The target is an MPN domain-containing protein from Pucciniales.

Target sequence: MGSYVIEPLASLKALLHAAKYPHSSVIGLLVGKVNKDEQRTTILDAIPLVHHWVHLSPILEAGVSQADIYARSKGLKILGTYVAHSRVNDNSFDFISCGLNQSLKSESPIGLVIDNQNILSTDQSPFIPYTSENLSDWEQLDRSKFISNVPSNWNSIGTSDDLGDFDDHLEDIGIDWLVNPAVKLVL

Starting minibinder: SNNFANWRGTTDEEEDEANRVMQEVLEELEAAGKEYVTKAELKEAARKLAKERGVSEQVAGKLEWLAEEIAYAAGGIVDVAEALEEQREINQ

Predicted structure:
């Protein structure tokens, strides 16, 4: 319907997440704002969730609920999900991503697939955007409606060791997976 | 090598090879009399066999990830016989 923008911090966190766990599927949440008057959805931040064997579970639902409370405390909303698949050529918006978005019920939903073969590309966005009007039928968003703001040196300004996800937090409560304060845009 | 994109993702063939090598890792641990191993011990055994077999960097990385997932599913301490039974099922 309208346009979508991903801002540099959200891009950085999603890409560092995929880089941290290059042999597993990773999933996380996209957080931001919807401007209905301008028909623009802005992805301002990302909250990394899982890098283990993924299934919908009560513990994952608890993590999503915590992330929702956190986002609302910042005046933001959960907008949708991102995924990077463990299979190198899998660019689908998969059943788990669809199900997670149905539970979120975002009003201008956006799903991002990180293209494994383009994660370091400087010529095109590594993100393949999907949207849905009904949360059941997901289609690729026309690229002209998606503005991708990826820091040109993202793999130099952050290390994947600086980022933690909800799975990491379950094993180390000191990891601030909601904020990820060590992930910074400025060197 | 590091966590960046030339390592991101595996092919079906690379996944199949990593799963076969993991079965060998568990078989060697069982033959060595290891009834239980930690995550660190399983990862080290995987790393050593990957080097011994001369597998690609992608297969080696996937193998270490499998070791981590097996330990995660087991709650941190791996029952070698149980893990081997499960790995054999995966490989059938």
């Amino acid at each position: 319907m309208g346009s979508y923008v991903i801002e540099p911090l959200a891009s950085l966190k999603a890409l560092l997440h995929a880089a941290k766990y290059p042999h597993s599927s990773v999933i996380g949440l996209l957080v931001g704002k919807v401007n209905k008057d301008e028909q623009r959805t802005t992805i301002l931040d990302a909250i990394p969730l899982v890098h283990h064997w993924v299934h919908l579970s009560p513990i994952l639902e608890a993590g999503v609920s915590q992330a929702d409370i956190y986002a609302r405390s910042k005046g933001l909303k959960i907008l949708g999900t991102y995924v990077a698949h463990s299979r190198v050529n899998d660019n689908s918006f998969d059943f788990i991503s669809c199900g997670l978005n149905q539970s979120l019920k975002s009003e201008s939903p956006i799903g991002l697939v990180i293209d494994n073969q383009n994660i370091l590309s400087t010529d095109q966005s590594p993100f393949i955007p999907y949207t849905s009007e009904n949360l059941s039928d997901w289609e690729q968003l026309d690229r002209s409606k998606f503005i991708s703001n990826v820091p040109s040196n993202w793999n130099s300004i952050g290390t994947s060791d600086d980022l933690g996800d909800f799975d990491d937090h379950l094993e180390d409560i000191g990891i601030d997976w909601l904020v990820n304060p060590a992930v910074k845009l400025v060197l | 090598s590091n966590n960046f994109a030339n390592w991101r993702g595996t092919t079906d063939e690379e996944e199949d090879e990593a799963n076969r090598v993991m079965q060998e890792v568990l078989e060697e641990l069982e033959a060595a009399g290891k009834e239980y191993v930690t995550k660190a011990e399983l990862k080290e055994a995987a790393r050593k066999l990957a080097k011994e077999r001369g597998v690609s960097e992608q297969v080696a990385g996937k193998l270490e990830w499998l070791a981590e997932e097996i330990a995660y599913a087991a709650g941190g301490i791996v029952d070698v016989a149980e893990a081997l039974e499960e790995q054999r099922e995966i490989n059938q």

All structures here are computed models, and the binding outcomes drawn from them are predictions, not measurements.

The first round swaps binder glutamate 15 to aspartate and glutamate 69 to arginine. Glu15 grazes the target, while Glu69, on helix 3, hydrogen-bonds to target His52 and the Trp53 backbone. Weaker binding is computed, so the starting design remains the template, the best design so far. Arg69 rests against Trp53 without either hydrogen bond, which may explain the loss.

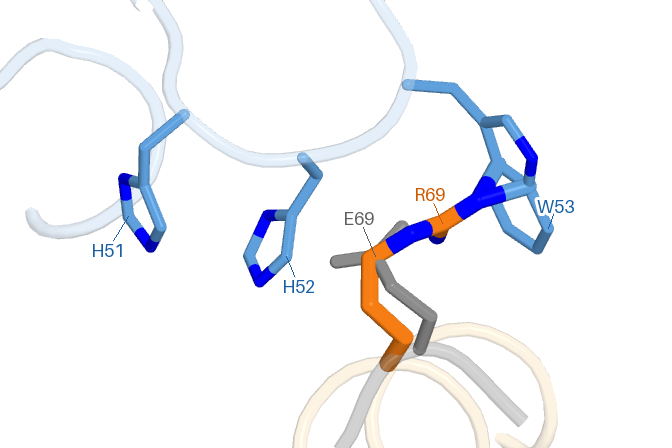
Glutamate 69 to arginine beside target His51, His52 and Trp53, with the old side chain gray, the new one orange and target residues blue. Throughout, dashed lines are the polar contacts of just the one model drawn; only those that persist from model to model count as bonds in the text.

Round two swaps asparagine 3 to serine and glycine 61 to alanine. Only Gly61 reaches the target, brushing His23. The variant is expected to fall short of the template in binding. Ala61 leans on His23, but binder Ala5 leaves target Leu120, a possible cost.

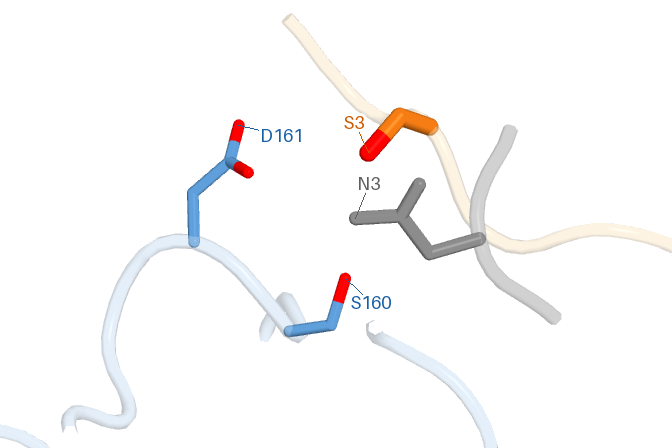
Asparagine 3 to serine near target Ser160 and Asp161, with the old binder overlaid on the new pose.

Next come glutamine 58 to tyrosine and lysine 62 to aspartate. Gln58 skims target His23, whose backbone hydrogen-bonds to Lys62. Predicted binding gets worse. Both replacements merely graze His23, and aspartate probably cannot replace lysine as a hydrogen-bond donor.

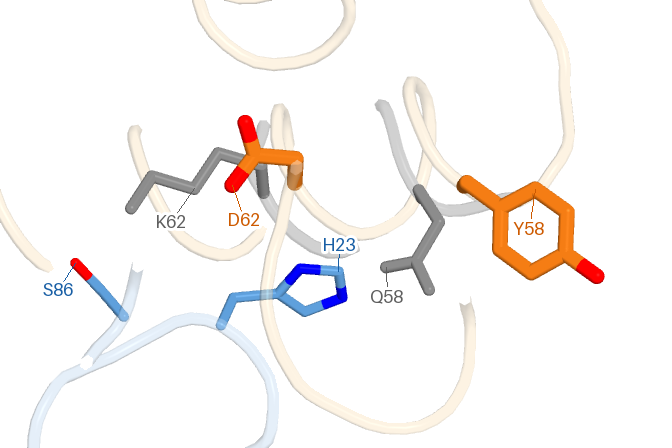
Lysine 62 to aspartate and glutamine 58 to tyrosine, with target His23 and Ser86.

Round four swaps alanine 5 to leucine, in the N-terminal loop against target Leu120, and glutamine 58 to histidine, near target His23. The pair stabilizes the modelled complex and is carried forward. His58 has no steady contact, whereas Leu5 reaches target Ala19, Pro22, Ile119 and Leu120, and its backbone bonds to Asn155. Fuller coverage of this nonpolar patch is the likely benefit.

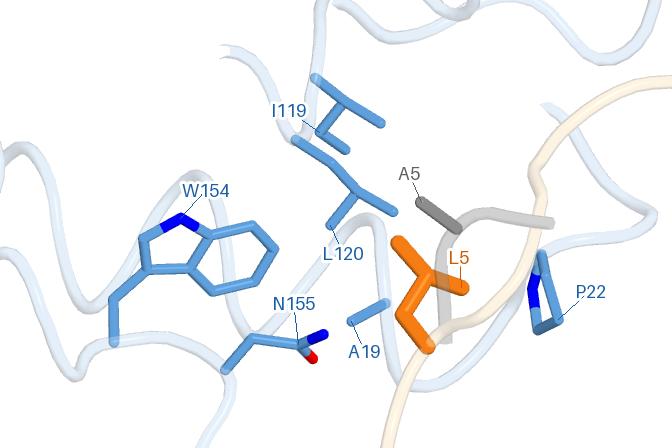
Alanine 5 to leucine among target Ala19, Pro22, Ile119 and Leu120, with the old binder overlaid on the new pose.

Round five swaps asparagine 2 to tyrosine, phenylalanine 4 to glycine, arginine 8 to glutamine and glutamate 69 to glutamine. Asn2, Phe4 and Glu69 touch target Ile157, Asn155 and His52, respectively. Arg8 hydrogen-bonds to target Asn116 and the backbone of Ala18, Tyr21, Ser24, Ala84 and His85. Much weaker binding is computed. The binder shifts, and Gln8 keeps only the Ser24 and His85 bonds, suggesting that an amide cannot match arginine's reach and array of donors.

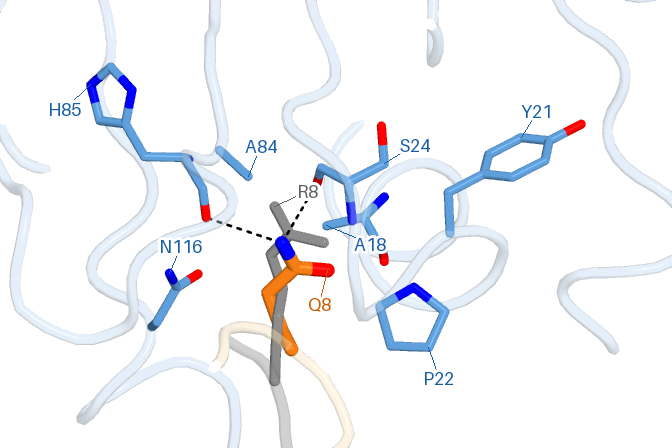
Arginine 8 to glutamine among target Ala18, Tyr21, Ser24, His85 and Asn116.

Round six swaps threonine 10 to valine and glutamate 69 to aspartate. Thr10 pairs backbone to backbone with target Ser86 and Val88, and Glu69 bonds to and lies against target His52. The variant is expected to bind less well than the template. These hydrogen bonds survive, but the shorter Asp69 loses its packing, a possible penalty in this pose.

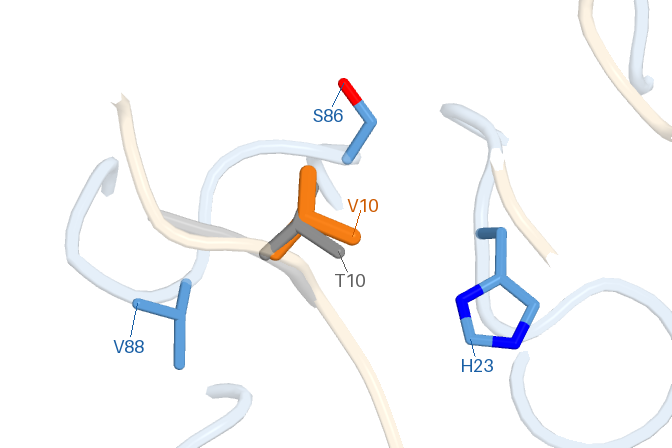
Threonine 10 to valine beside target His23, Ser86 and Val88.

Round seven swaps phenylalanine 4 to alanine, glycine 9 to tyrosine, tryptophan 65 to asparagine and glutamate 69 to glutamine. In order, the originals contact target Asn155, the Pro22 backbone, His23 with Ser24, and His52. Predicted binding gets much worse. Tyr9, Asn65 and Gln69 all find new contacts, but binder Leu5 loses target Ile119 and Asn155, so the loop may sit less well.

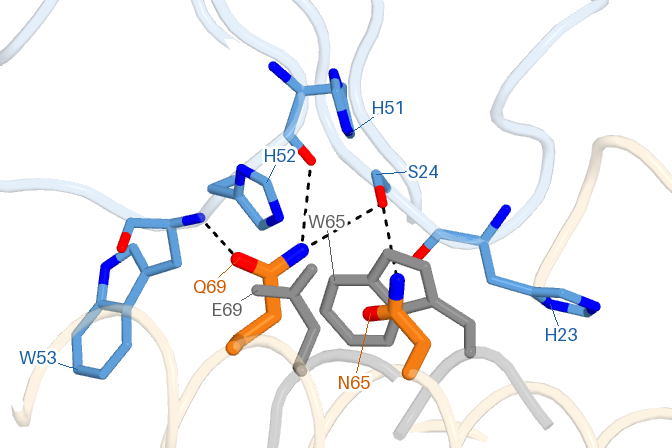
Glutamate 69 to glutamine and tryptophan 65 to asparagine, with target His23, Ser24, His52 and Trp53.

Round eight swaps tryptophan 7 to arginine, threonine 10 to valine, aspartate 12 to glutamate and tryptophan 65 to alanine. Both tryptophans touch target His23, Thr10 makes its backbone pairing, and Asp12 forms a salt bridge with target Arg87. The set stabilizes the modelled complex, giving a new template. Val10 keeps the pairing, Glu12 lies against Arg87, Ala65 meets His23 and Arg7 brushes target Val88. The binder shifts, bringing its Phe4 onto target Pro22 and Ile119. Shedding bulky rings may permit this, though no swap can be credited alone.

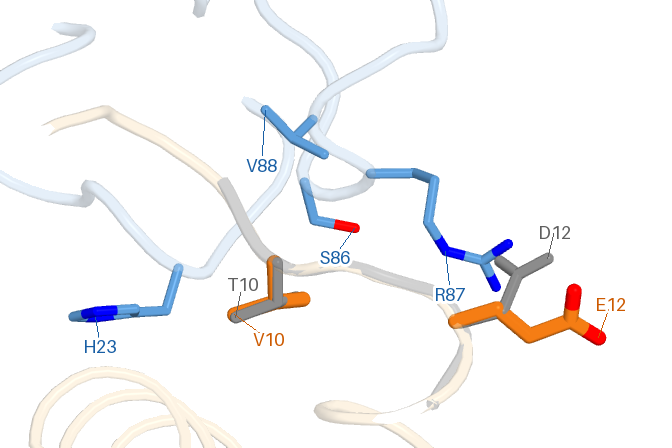
Threonine 10 to valine and aspartate 12 to glutamate beside target Ser86, Arg87 and Val88.

Round nine swaps arginine 8 to glutamate, glutamate 12 to proline, alanine 65 to glutamate and glutamate 69 to lysine. Arg8 fills its backbone-lined pocket, and the others touch target Arg87, His23 and His52, respectively. Far weaker binding is computed. No reliable pose emerges, but an acid among backbone carbonyls and a proline in helix 1 are both plausible liabilities.

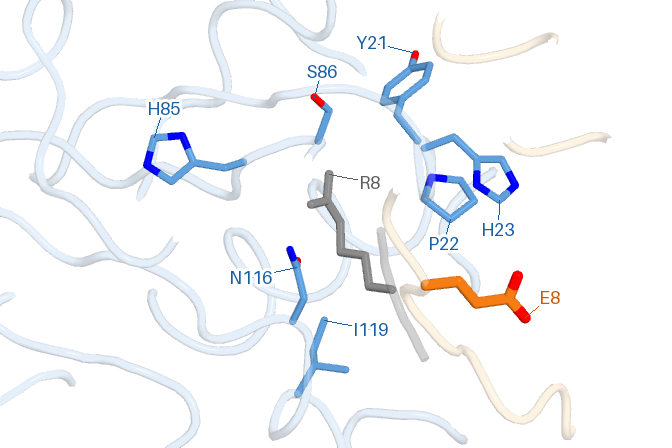
Arginine 8 to glutamate with target Tyr21, Pro22, His85 and Asn116.

Round ten swaps asparagine 2 to histidine, phenylalanine 4 to tyrosine, valine 10 to isoleucine and glycine 61 to histidine. Asn2 bonds to target Asn155 and Ser160, Phe4 covers the nonpolar patch, Val10 pairs with target backbone, and Gly61 skims target His23. The variant is expected to trail the template in binding. Ile10 and His61 both meet His23, but His2 drops the hydrogen bonds and Tyr4 largely leaves the patch, which probably outweighs the gains.

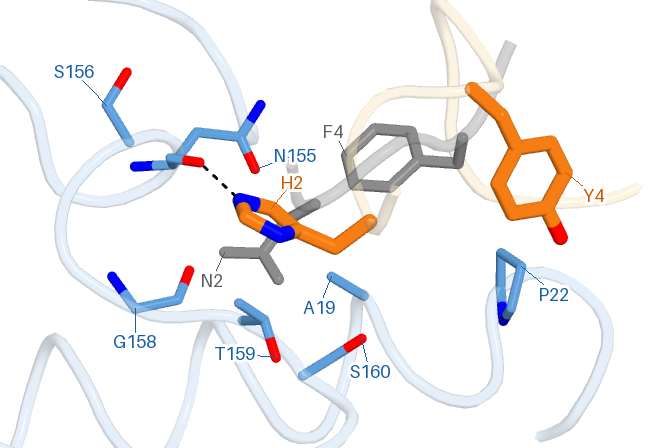
Asparagine 2 to histidine and phenylalanine 4 to tyrosine near target Ala19, Pro22, Asn155 and Ser160.

Round eleven swaps asparagine 2 to threonine, arginine 8 to methionine, histidine 58 to glutamine and tyrosine 72 to aspartate. Asn2 and Arg8 hold their hydrogen-bond networks, His58 grazes target His23, and Tyr72 rests on target His52. Predicted binding worsens sharply. Thr2 disengages, Met8 occupies the pocket without hydrogen bonds, and Asp72 sits near the like-charged target Glu171. Each could hurt, despite a new bond from Gln58 to His23.

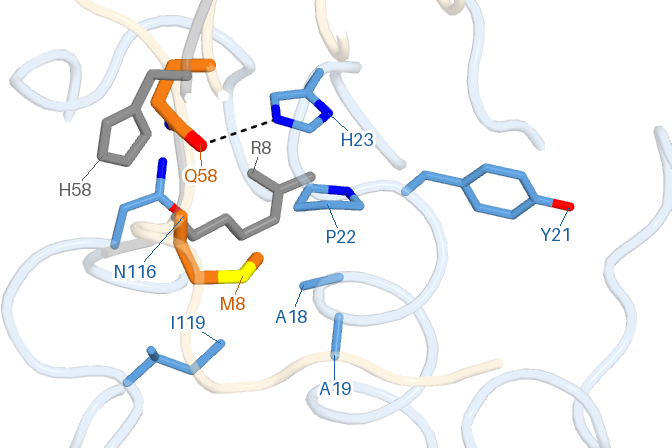
Arginine 8 to methionine and histidine 58 to glutamine, with target Ala18, Pro22, His23 and Asn116.

Round twelve swaps glutamate 12 to aspartate, lysine 48 to arginine, glutamate 57 to aspartate and histidine 58 to asparagine. Only Glu12, on target Arg87, and His58, faintly on target His23, make contact. The modelled complex is about as stable as before, and the template stays. Asp12 forms a salt bridge with Arg87 and Asn58 bonds to His23, perhaps only replacing interactions with water.

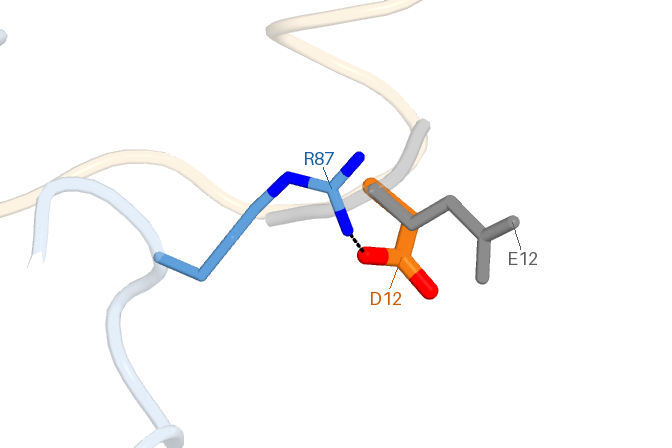
Glutamate 12 to aspartate beside target Arg87.

Round thirteen swaps glutamate 57 to aspartate and glutamate 69 to aspartate. Glu57 has no lasting target contact, while Glu69 engages target His52 and Trp53. Tighter binding is computed, and both swaps enter the template. Asp57 stays clear, Asp69 keeps only the His52 hydrogen bond, and binder Leu5 regains target Ala19 and Ile119. Since Asp69 accompanied a loss in round six, any benefit seems to depend on context, and its own contacts do not explain the gain.

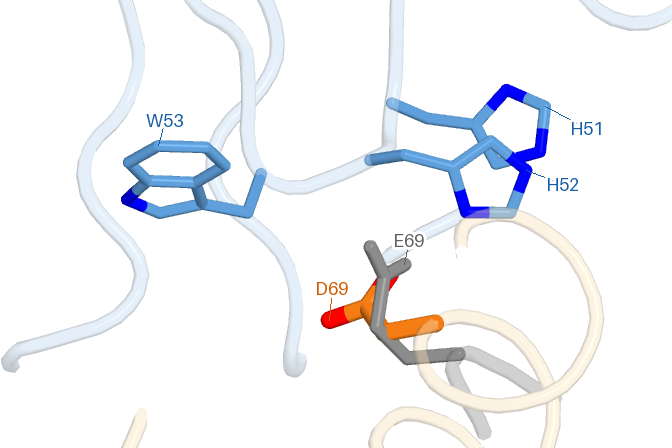
Glutamate 69 to aspartate beside target His51, His52 and Trp53.

Round fourteen swaps arginine 7 to tryptophan, glycine 9 to arginine, glutamate 12 to aspartate and tyrosine 72 to tryptophan. The originals contact target Val88, Pro22, Arg87 and His52, respectively. The variant is expected to fall far short of the template in binding. The binder moves, Arg9 bonds to the pocket that binder Arg8 uses in the template, and Trp7 reaches the nonpolar patch as binder Phe4 leaves Pro22. The loop appears to slip out of register.

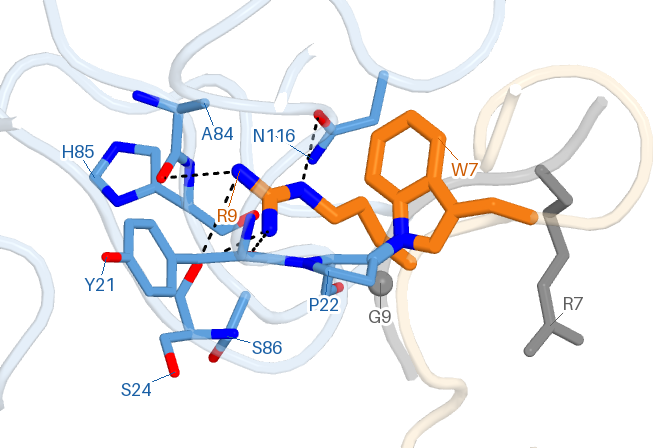
Glycine 9 to arginine and arginine 7 to tryptophan among target Tyr21, Pro22, Ser24, His85 and Asn116.

Round fifteen swaps phenylalanine 4 to tyrosine, glutamate 12 to tyrosine, glutamate 15 to asparagine and tyrosine 72 to asparagine. Phe4 touches target Pro22 and His23, both glutamates meet target Arg87, and Tyr72 lies on target His52. Predicted binding gets much worse. The binder cannot be placed with confidence, so blaming the lost acids near Arg87 or the altered rings is conjecture.

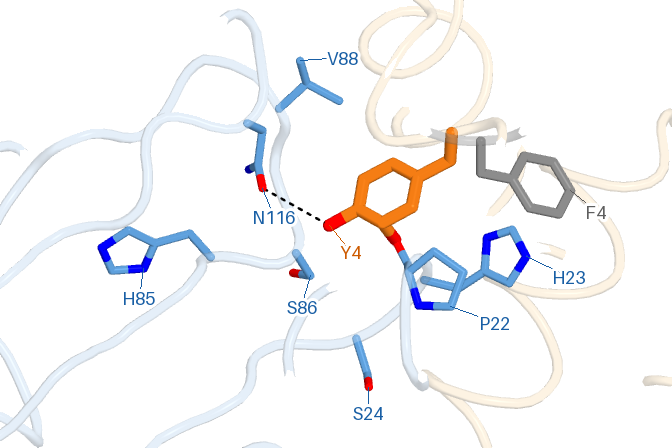
Phenylalanine 4 to tyrosine with target Pro22, His23 and Ser24.

Round sixteen swaps threonine 11 to lysine, glutamate 12 to tyrosine, aspartate 69 to proline and tyrosine 72 to leucine. The first two sit by target Arg87, and the others contact target His52. The set greatly destabilizes the modelled complex. The pose changes, Pro69 lacks the His52 hydrogen bond, Leu72 meets target Leu170 instead, and binder Leu5 loses part of its patch. Proline may also distort helix 3.

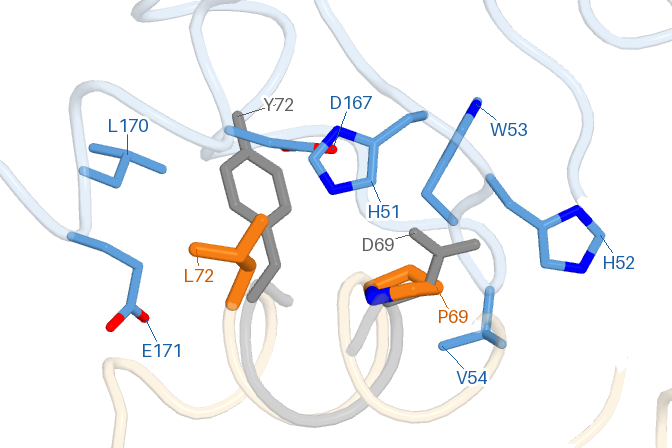
Tyrosine 72 to leucine and aspartate 69 to proline near target His52, Trp53 and Leu170, with the old binder overlaid on the new pose.

Round seventeen swaps arginine 8 to aspartate, lysine 39 to tyrosine, glycine 61 to glutamine and alanine 65 to glutamate. Arg8 fills its pocket, Lys39 on helix 2 forms a salt bridge with target Glu171, and the small residues border target His23. Far weaker binding is computed. There is no dependable pose, though a short acid seems ill suited to the pocket's carbonyls.

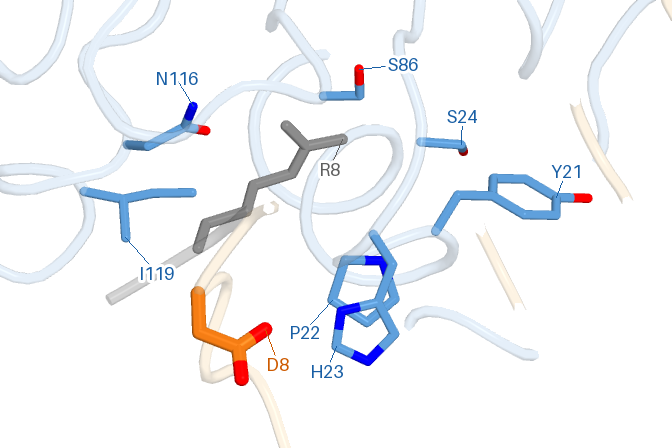
Arginine 8 to aspartate with target Tyr21, Pro22, Ser24 and Asn116.

Round eighteen swaps arginine 8 to glutamate, lysine 39 to tyrosine, glutamate 68 to glutamine and tyrosine 72 to phenylalanine. Arg8 and Lys39 hold the same partners, while target His52 touches Tyr72 and, lightly, Glu68. The variant is expected to bind far less well than the template. Its placement is again uncertain, and charge reversal at position 8 is a likely contributor.

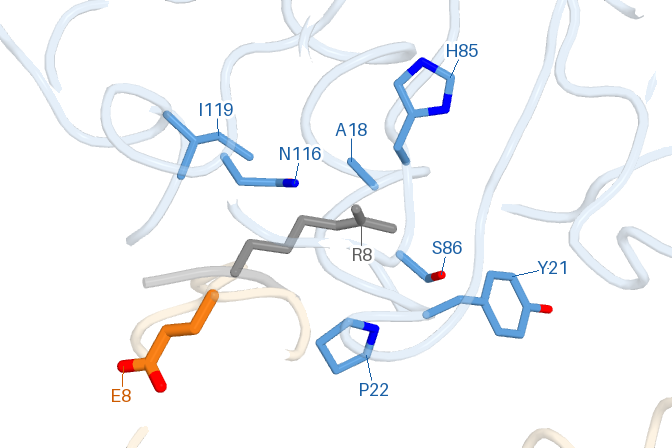
Arginine 8 to glutamate with target Ala18, Tyr21, His85 and Asn116.

The best design comes from round thirteen and is predicted to bind far better than the start, with a confidently modelled interface. It carries the new residues Leu5, Arg7, Val10, Glu12, Asp57, His58, Ala65 and Asp69.

Final sequence: SNNFLNRRGVTEEEEDEANRVMQEVLEELEAAGKEYVTKAELKEAARKLAKERGVSDHVAGKLEALAEDIAYAAGGIVDVAEALEEQREINQ

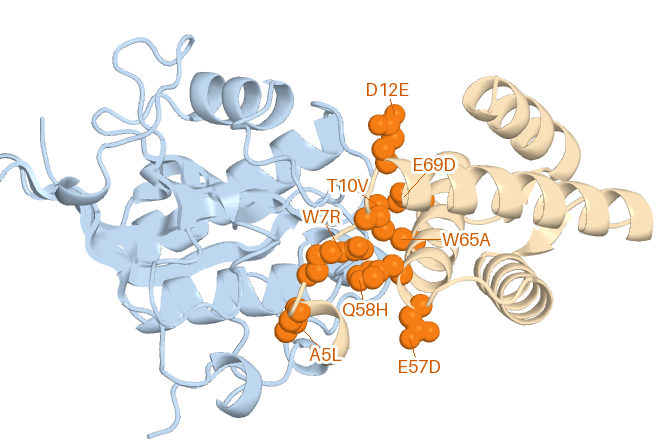
The whole final complex, with the target pale blue, the binder pale orange and side chains that differ from the start as orange spheres.

The predictions favor a binder loop that anchors Arg8 against target Asn116 and the backbone of Ala18, Tyr21, Ser24 and His85. Beside it, Gly9 and Val10 pair with target backbone, while the hydrophobic Phe4 and Leu5 cover target Ala19, Pro22, Ile119 and Leu120. On the binder's helices, they favor acids at 12 and 15 near target Arg87, Lys39 opposite target Glu171, and His58, Lys62 and a small Ala65 around target His23. Target His52 is best met by an acid at 69 and tyrosine at 72.

They disfavor replacing Arg8, especially with an acid, enlarging Gly9, changing Phe4 or Tyr72, reversing the charge at 62 or 69, and putting proline in the contacting helices. Because every round combines swaps, these preferences remain inferences. Added contacts often fail to improve predicted binding, whereas each improvement coincides with Phe4 or Leu5 reaching more of the nonpolar patch.